# Nanobody design against a Streptomyces DUF952 protein

The starting design is a 121-residue nanobody (VHH) that sits against a helix of its target, a DUF952 domain-containing protein from Streptomyces. All structures and binding effects here come from computation, not experiment.

Target sequence: MLFHVVPLDDWLLAPDRPYAPRALAEDGFISCTPDEKQALAVADARFREAVGPLMALMIDERRLDARVCWDPAPRIHGRVNRSAVAGMLEVRRDDEGRAVDLALWS

Starting nanobody: QVQLVESGGGLVQAGGSLRLSCAASGYTFNNWIFGWFRQAPGKEREGVAAMLWSSGLALYADSVKGRFTISRDKGKNTVYLQMDSLKPEDTATYYCAAVRIKDVPEGWSHWGQGTQVTVSS

Computed backbone of the complex, before any changes:
């Protein structure tokens, strides 16, 4: 299971297209983490100023069309087919924007 | 069973306004997201706006920011799209959609039949 932090609007408004964050065009890959703790650390380090809901995608490598390489963290070298996403967790942030928990979003 | 019924589409001149409505039937929508989508002939369906039902927090496509407003009336179980400063490129069939928050990864689960919006120059 790979984890990727994303603002919710990036997911919702283009439901018929594979997911392609700006970083894919800029870096040639999508950075992921191998577990929830590292996903939370990424959210805390890089997404403190994000406006609106922030999510962690749960990506099933077995359903993913794009190639995954580890160096040392997992990197997706292509767009993410939406059928590869097994779930989402809400990144809960405190008043200072610190990422404090990953929770089922209900 | 959730059912979505759109209304309010029509013909309007460029620069004009329309308000779309989406009547939703069902129990409570506290953990739901509603959205408006559009599709013009020969183009892919695209998201226009989305809103968390409970908080009213709204998200917009860049092409409509500042011109369109999504809202809801909880008492009427109705979602709205206020469309101002309409342009010919806004011409499309507009669809209301809904999904429970827990089902977001699987995609939008409920769709209306659509209402036509035509903007003439």
């Amino acid at each position: 299971m790979l984890f990727h932090v994303v603002p919710l609007d990036d997911w919702l408004l283009a439901p018929d297209r594979p997911y392609a964050p700006r970083a894919l065009a800029e870096d040639g890959f999508i950075s992921c983490t191998p577990d929830e703790k590292q996903a939370l650390a990424v959210a805390d380090a890089r997404f403190r100023e994000a406006v609106g809901p922030l999510m962690a995608l749960m990506i099933d490598e077995r359903r993913l069309d794009a190639r995954v390489c580890w160096d040392p963290a997992p990197r997706i070298h292509g767009r993410v087919n939406r059928s590869a996403v097994a779930g989402m967790l809400e990144v809960r942030r405190d008043d200072e924007g610190r990422a404090v928990d990953l929770a089922l979003w209900s | 069973q959730v059912q979505l019924v759109e209304s309010g589409g029509g013909l309007v001149q460029a620069g004009g306004s329309l308000r779309l409505s989406c009547a939703a039937s069902g129990y409570t929508f506290n953990n739901w997201i509603f959205g408006w989508f559009r599709q013009a002939p020969g183009k892919e369906r695209e998201g226009v706006a989305a809103m968390l039902w409970s908080s009213g927090l709204a998200l917009y496509a860049d092409s409509v920011k500042g011109r369109f407003t999504i809202s809801r009336d909880k008492g009427k179980n109705t979602v709205y799209l206020q469309m101002d400063s309409l342009k010919p490129e806004d011409t499309a069939t507009y669809y209301c959609a809904a999904v429970r928050i827990k089902d977001v990864p699987e995609g939008w689960s409920h769709w209306g039949q659509g209402t036509q919006v035509t903007v003439s120059s």

Residues are numbered sequentially along each chain, not by an antibody scheme. Binder I33, V104 and W108 gather around L12 on the target helix, and W108 also hydrogen-bonds to its backbone. Binder I33, L52 and I101 meet target W105 near the C-terminus, while binder P105 lies on a target strand at G87 and M88. From the framework, R45 forms a salt bridge with target D16, G47 makes a backbone hydrogen bond with target L13, and F37 rests on target P15.

Each variant is made from the current lead, initially this design, and compared with it. Swaps always name binder residues.

## The helix face and its rim

V104N changes a CDR3 valine that packs against target L12 and M88. With this swap, the binder is predicted to bind far worse, and no reliable pose emerges. The likely cost is placing an amide, which needs hydrogen-bond partners, between nonpolar side chains.

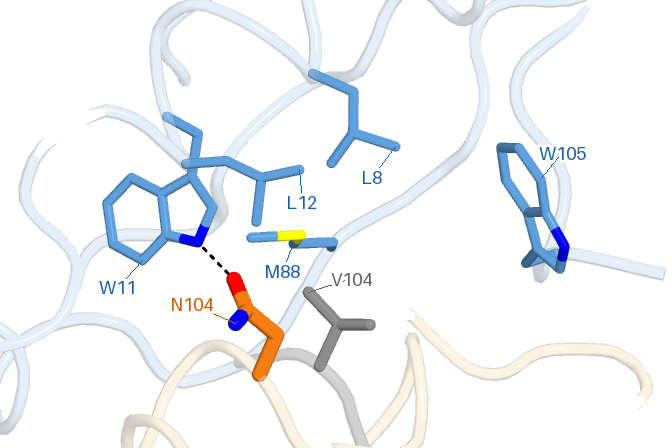
V104N near target L12 and M88, with the old side chain gray, the new one orange and target residues blue. The close-ups each come from a single predicted structure, whose polar contacts are dashed; some don't hold up in repeat predictions, and the text doesn't count them.

L57D replaces a CDR2 leucine lying on target P53. The computed effect on binding is detrimental. Aspartate still reaches P53, but binder I33 loses target W105. A carboxylate is probably a poor partner for the nonpolar proline ring.

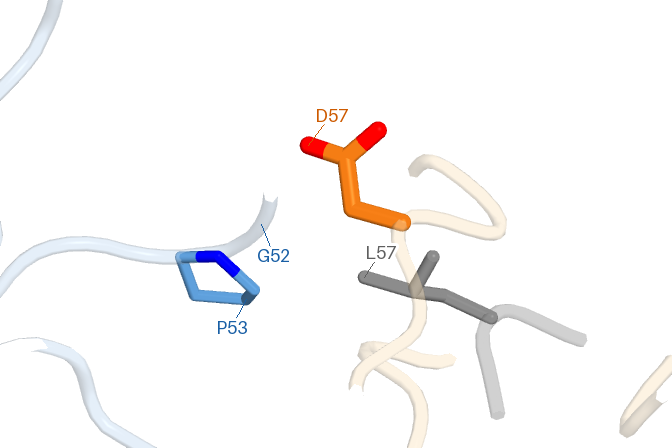
L57D beside target G52 and P53.

N31H, L52Q and P105Y come together. Binder N31 grazes target S106, L52 rests on target W105, and P105 covers target G87 and M88. Predicted affinity is about conserved. The tyrosine extends to target V85 and A86, H31 still brushes S106, and Q52 only skims W105. Binder L59 gains target P53 while I33 loses target L12, so gains and losses may cancel.

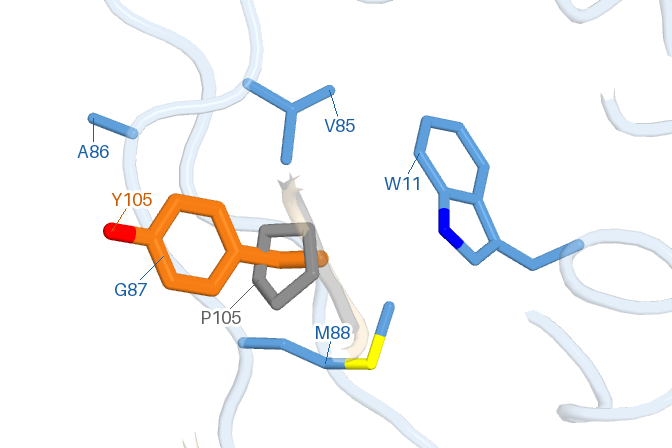
P105Y with target W11, V85, A86, G87 and M88.

I33P, A50Q and V104E alter residues around target L12: I33 also meets target W105, A50 lightly touches L12 and target L13, and V104 also meets target M88. The binder ends up with far worse predicted binding and no dependable placement. A charge in a nonpolar patch, a crowding glutamine and a proline's backbone constraint are all plausible causes.

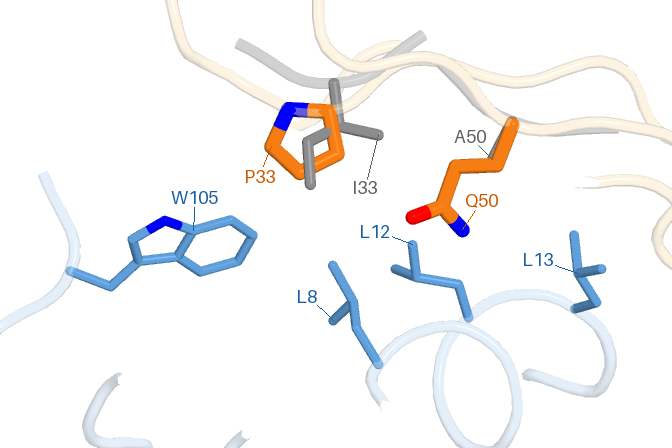
A50Q and I33P near target L12, L13 and W105, with the variant laid onto the earlier design's pose.

I33V, L59R and W108V change the isoleucine on target L12 and W105, the leucine on target D9, and the tryptophan on target L12 and P15. The modelled effect is strongly detrimental, leaving the pose uncertain. Valine cannot supply tryptophan's broad surface or side-chain hydrogen bond, though that swap is not tested separately.

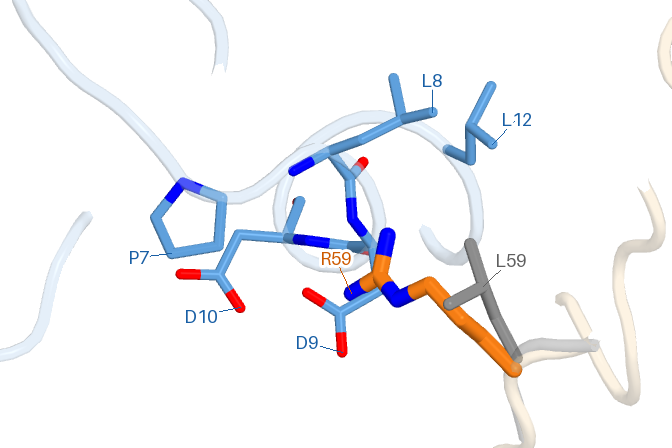
L59R near target L8, D9 and D10, with the variant laid onto the earlier design's pose.

N31Q lengthens the CDR1 residue that grazes target S106. Introduced into the binder, it leaves expected affinity about the same. Glutamine makes no lasting contact, and binder P105 loses target G87. Position 31 appears to contribute little.

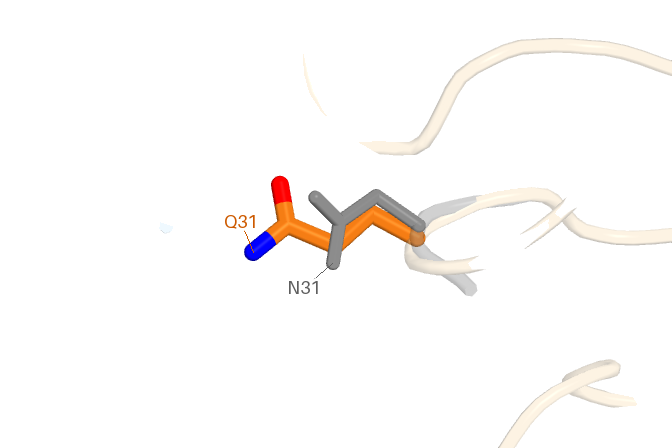
N31Q, with the old binder laid onto the new pose and no target residue close enough to be drawn.

## CDR3 and the neighboring CDR positions

L59H, V104L and P105N replace the contacts with target D9, with L12 and M88, and with G87 and M88, respectively. The binder is computed to bind far worse, without a settled pose. Leucine keeps position 104 nonpolar but branches differently, so shape may matter there, although either polar swap could be responsible.

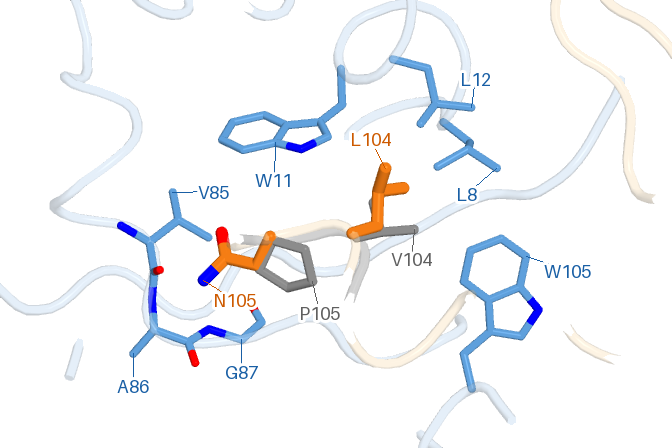
P105N and V104L near target L12, A86 and G87, with the variant laid onto the earlier design's pose.

I33M, A50M and K102V involve I33 on target L12 and W105, A50 at the edge of target L12 and L13, and a lysine with no stable target contact. Their predicted effect is severely detrimental, and no trustworthy pose is found. Methionine may overfill the space at position 50, but the swaps cannot be separated.

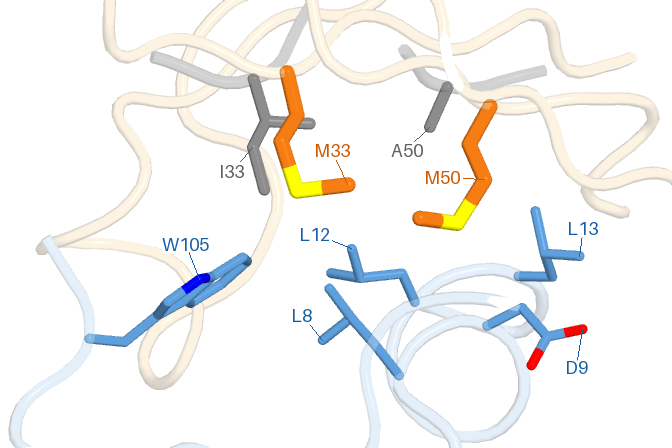
I33M and A50M near target L12, L13 and W105.

K102L changes only that CDR3 lysine, which has no regular partner on the target. It gives a predicted affinity that is badly compromised, with no convincing pose. Contacts do not explain this; the lysine may help the loop keep its shape.

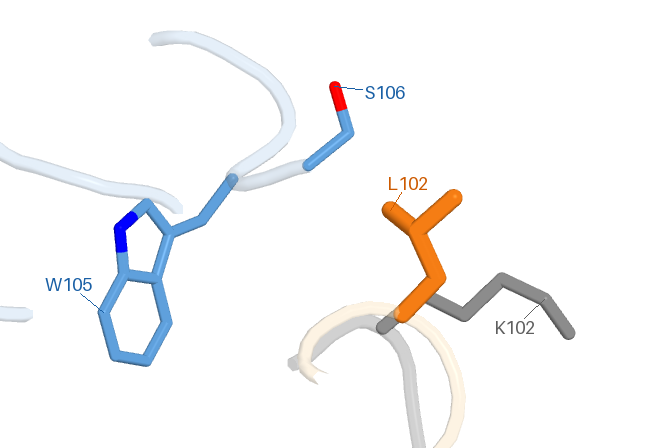
K102L near target W105 and S106, with the variant laid onto the earlier design's pose.

P105L replaces the proline on target G87 and M88. The binder is expected to bind about as well as before. Leucine keeps those contacts and adds target W11 and V85. This spot seems to have room for a larger side chain without necessarily rewarding it.

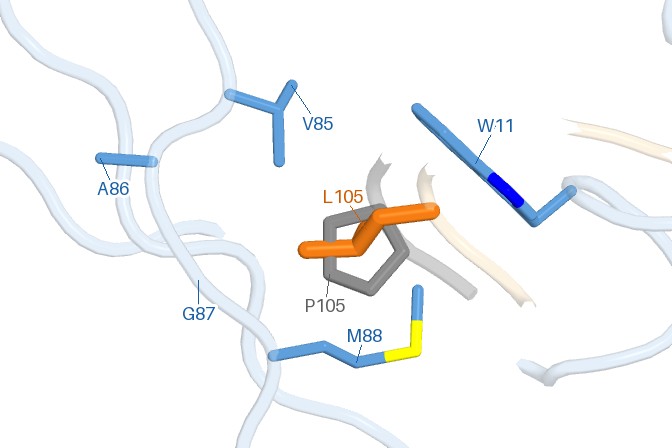
P105L with target W11, V85, G87 and M88.

N31S, I33F and L57F change the residues near target S106, on target L12 and W105, and on target P53, respectively. The modelled effect on binding is neutral. Both phenylalanines keep their predecessors' partners, serine has no persistent contact, and binder F37 and W108 lose target P15. Aromatic rings appear to be acceptable at these nonpolar sites.

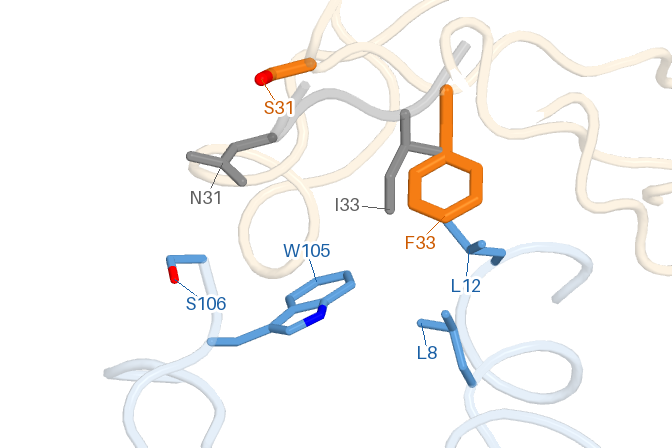
I33F and N31S with target L8, L12, W105 and S106.

A50F, L57M and K102R replace the alanine bordering target L12 and L13, the leucine on target P53, and the unpartnered lysine. Computed affinity is heavily compromised, and the binder cannot be placed reliably. Every larger residue tried at position 50 belongs to a variant that loses its pose, which suggests limited room, but other swaps always accompany it.

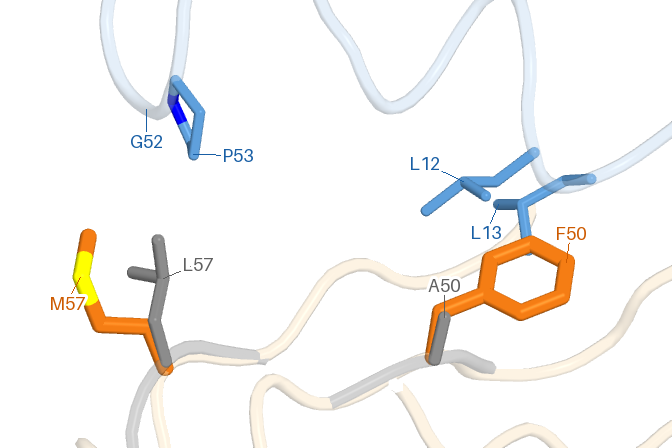
L57M and A50F near target L12, L13 and P53, with the variant laid onto the earlier design's pose.

## Around the target's C-terminal tryptophan and helix

I101Q changes a CDR3 isoleucine resting on target W105. The binder ends up binding better in the prediction, and this variant becomes the current lead. Glutamine keeps the packing and gains a backbone hydrogen bond to W105, which may outweigh the loss of target P15 by binder F37 and W108.

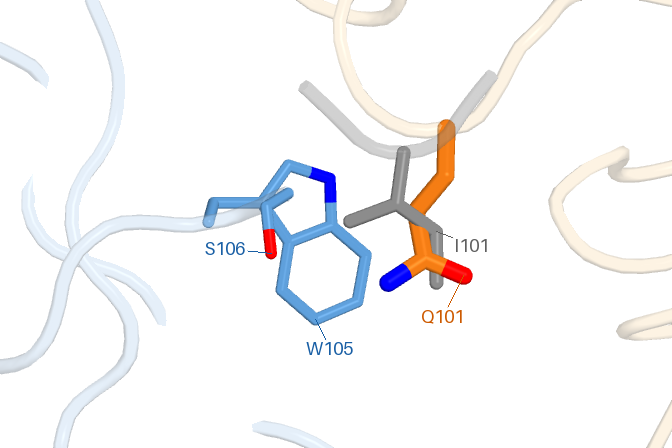
I101Q beside target W105 and S106.

V104I enlarges a valine that, in the current lead, packs on target L12 and M88 and has a backbone hydrogen bond to target W11. The predicted effect is detrimental. Isoleucine also reaches target W105, but the bond to W11 disappears and binder P105 loses M88. In this setting, the extra bulk may displace the loop.

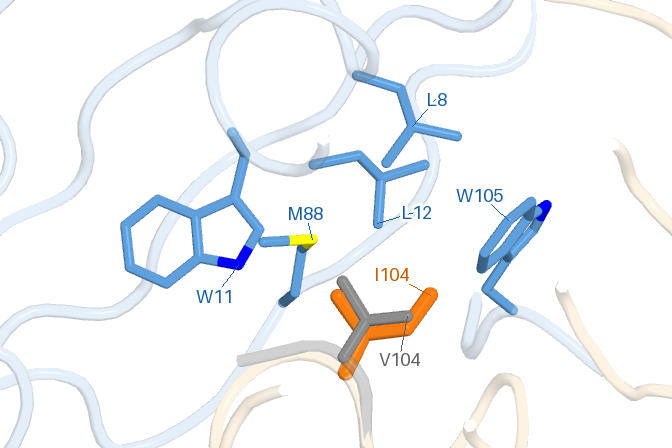
V104I among target W11, L12, M88 and W105.

L59P replaces a CDR2 leucine now lying on target L8 and D9. It gives an expected affinity that is severely compromised. Proline keeps D9 but loses L8, so it probably removes useful nonpolar packing and may also distort the binder's backbone.

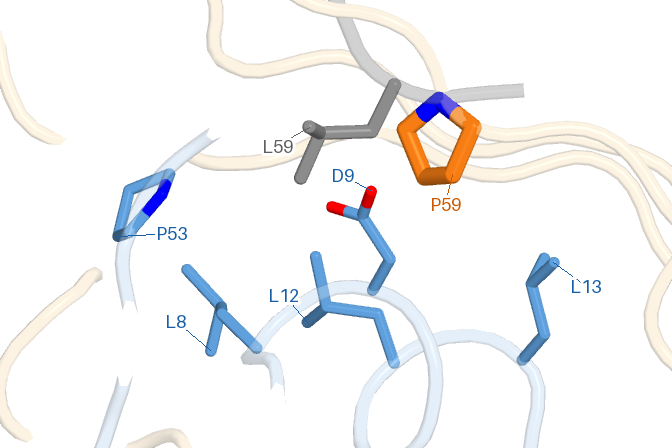
L59P near target L8, D9 and L12.

Q101E puts a charge on the glutamine that packs against and hydrogen-bonds to target W105. The binder is modelled as binding about as well as the current lead, which keeps Q101. Glutamate retains the packing without the hydrogen bond, so that bond alone is unlikely to explain the earlier gain.

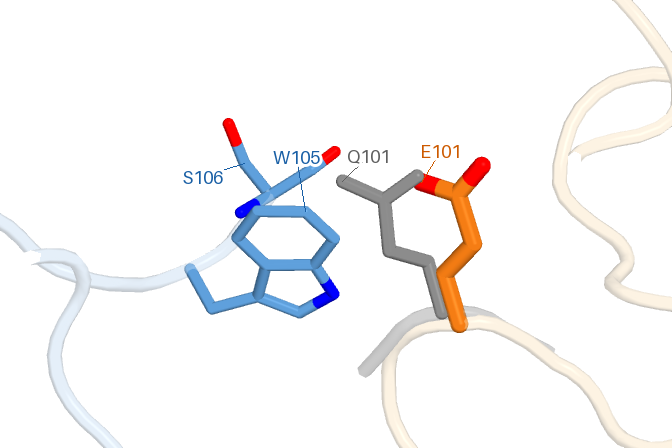
Q101E beside target W105 and S106.

I33V, K102Y and V104Y change I33 on target L12, K102, which now brushes target W105 and S106, and V104, which meets target W11, L12 and M88. The computed effect is strongly detrimental, with no credible pose. Tyrosine may be too large for position 104, and replacing K102 has already proved costly in a single swap.

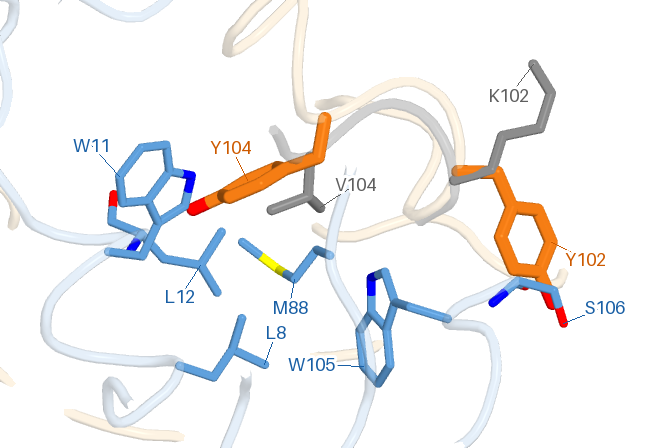
V104Y and K102Y near target L12, M88, W105 and S106, with the variant laid onto the earlier design's pose.

L52F replaces a CDR2 leucine that only grazes target L8 in the current lead. Predicted affinity is improved, and the swap is carried forward with I101Q. Phenylalanine packs against both target L8 and W105, its broad ring probably filling space that leucine leaves open.

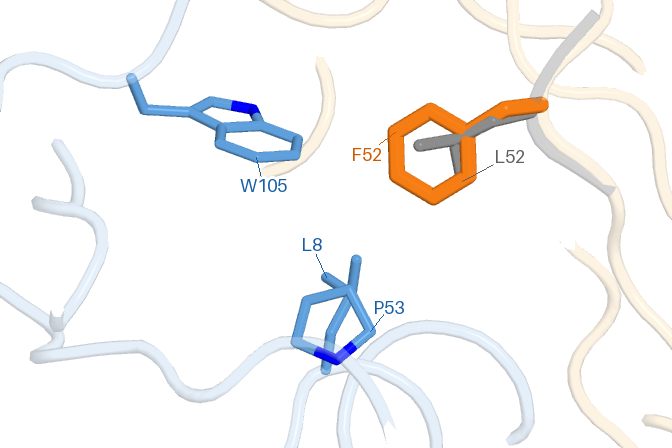
L52F with target L8, P53 and W105.

I33V, V104I and P105H alter I33 on target L12, V104 at target W11, L12 and M88, and P105 on target G87 and M88. The binder is predicted to bind better, and all three swaps are kept. V33 only skims L12, I104 adds target W105 while keeping the backbone hydrogen bond to W11, and H105 extends to target V85. Since V104I alone is unfavorable in an earlier lead, its fit likely depends on its neighbors, including F52. No single swap can be credited.

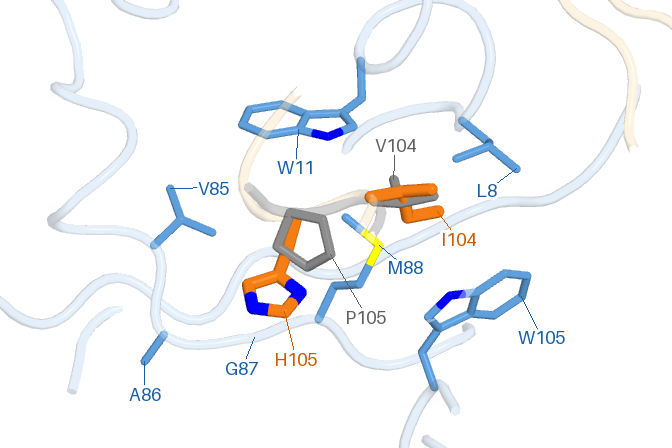
V104I and P105H with target W11, V85, G87, M88 and W105.

## The resulting interface

The best design overall carries I33V, L52F, I101Q, V104I and P105H. It is predicted to bind far better than the starting design, with a confidently modelled interface.

Final nanobody: QVQLVESGGGLVQAGGSLRLSCAASGYTFNNWVFGWFRQAPGKEREGVAAMFWSSGLALYADSVKGRFTISRDKGKNTVYLQMDSLKPEDTATYYCAAVRQKDIHEGWSHWGQGTQVTVSS

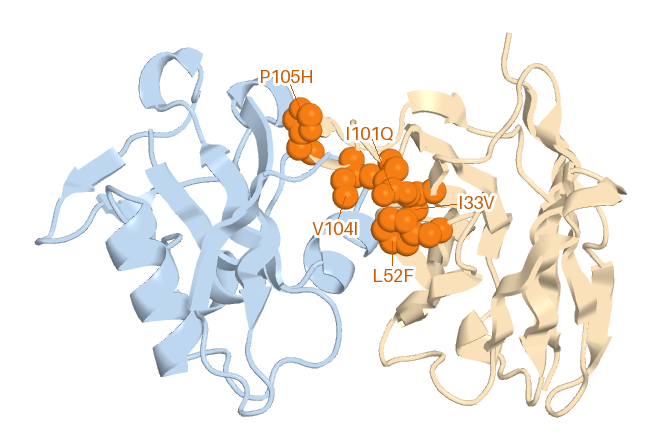
The whole final complex, with the target pale blue, the binder pale orange and side chains that differ from the start as orange spheres.

The predictions favor a binder that covers the nonpolar surface formed by target L8, L12, M88 and W105. That means an aromatic ring at binder position 52, leucine at 59, and valine or isoleucine at 104, depending on the surrounding residues. Glutamine or glutamate suits position 101 against target W105, and a nonpolar residue suits 57 against target P53. Positions 31 and 105 are more permissive, and 33 accepts valine or phenylalanine in the combinations tested.

Binder W108 remains on target L12, hydrogen-bonded to its backbone. The framework adds salt bridges from E44 to target R17 and from R45 to target D16, along with G47's backbone hydrogen bond to target L13, though these framework positions are not varied.

The predictions argue against a polar residue at 104, aspartate at 57, proline at 59, and replacing K102 despite its sparse contacts. Enlarging A50 or shrinking W108 also looks risky, on the weaker evidence of combined swaps.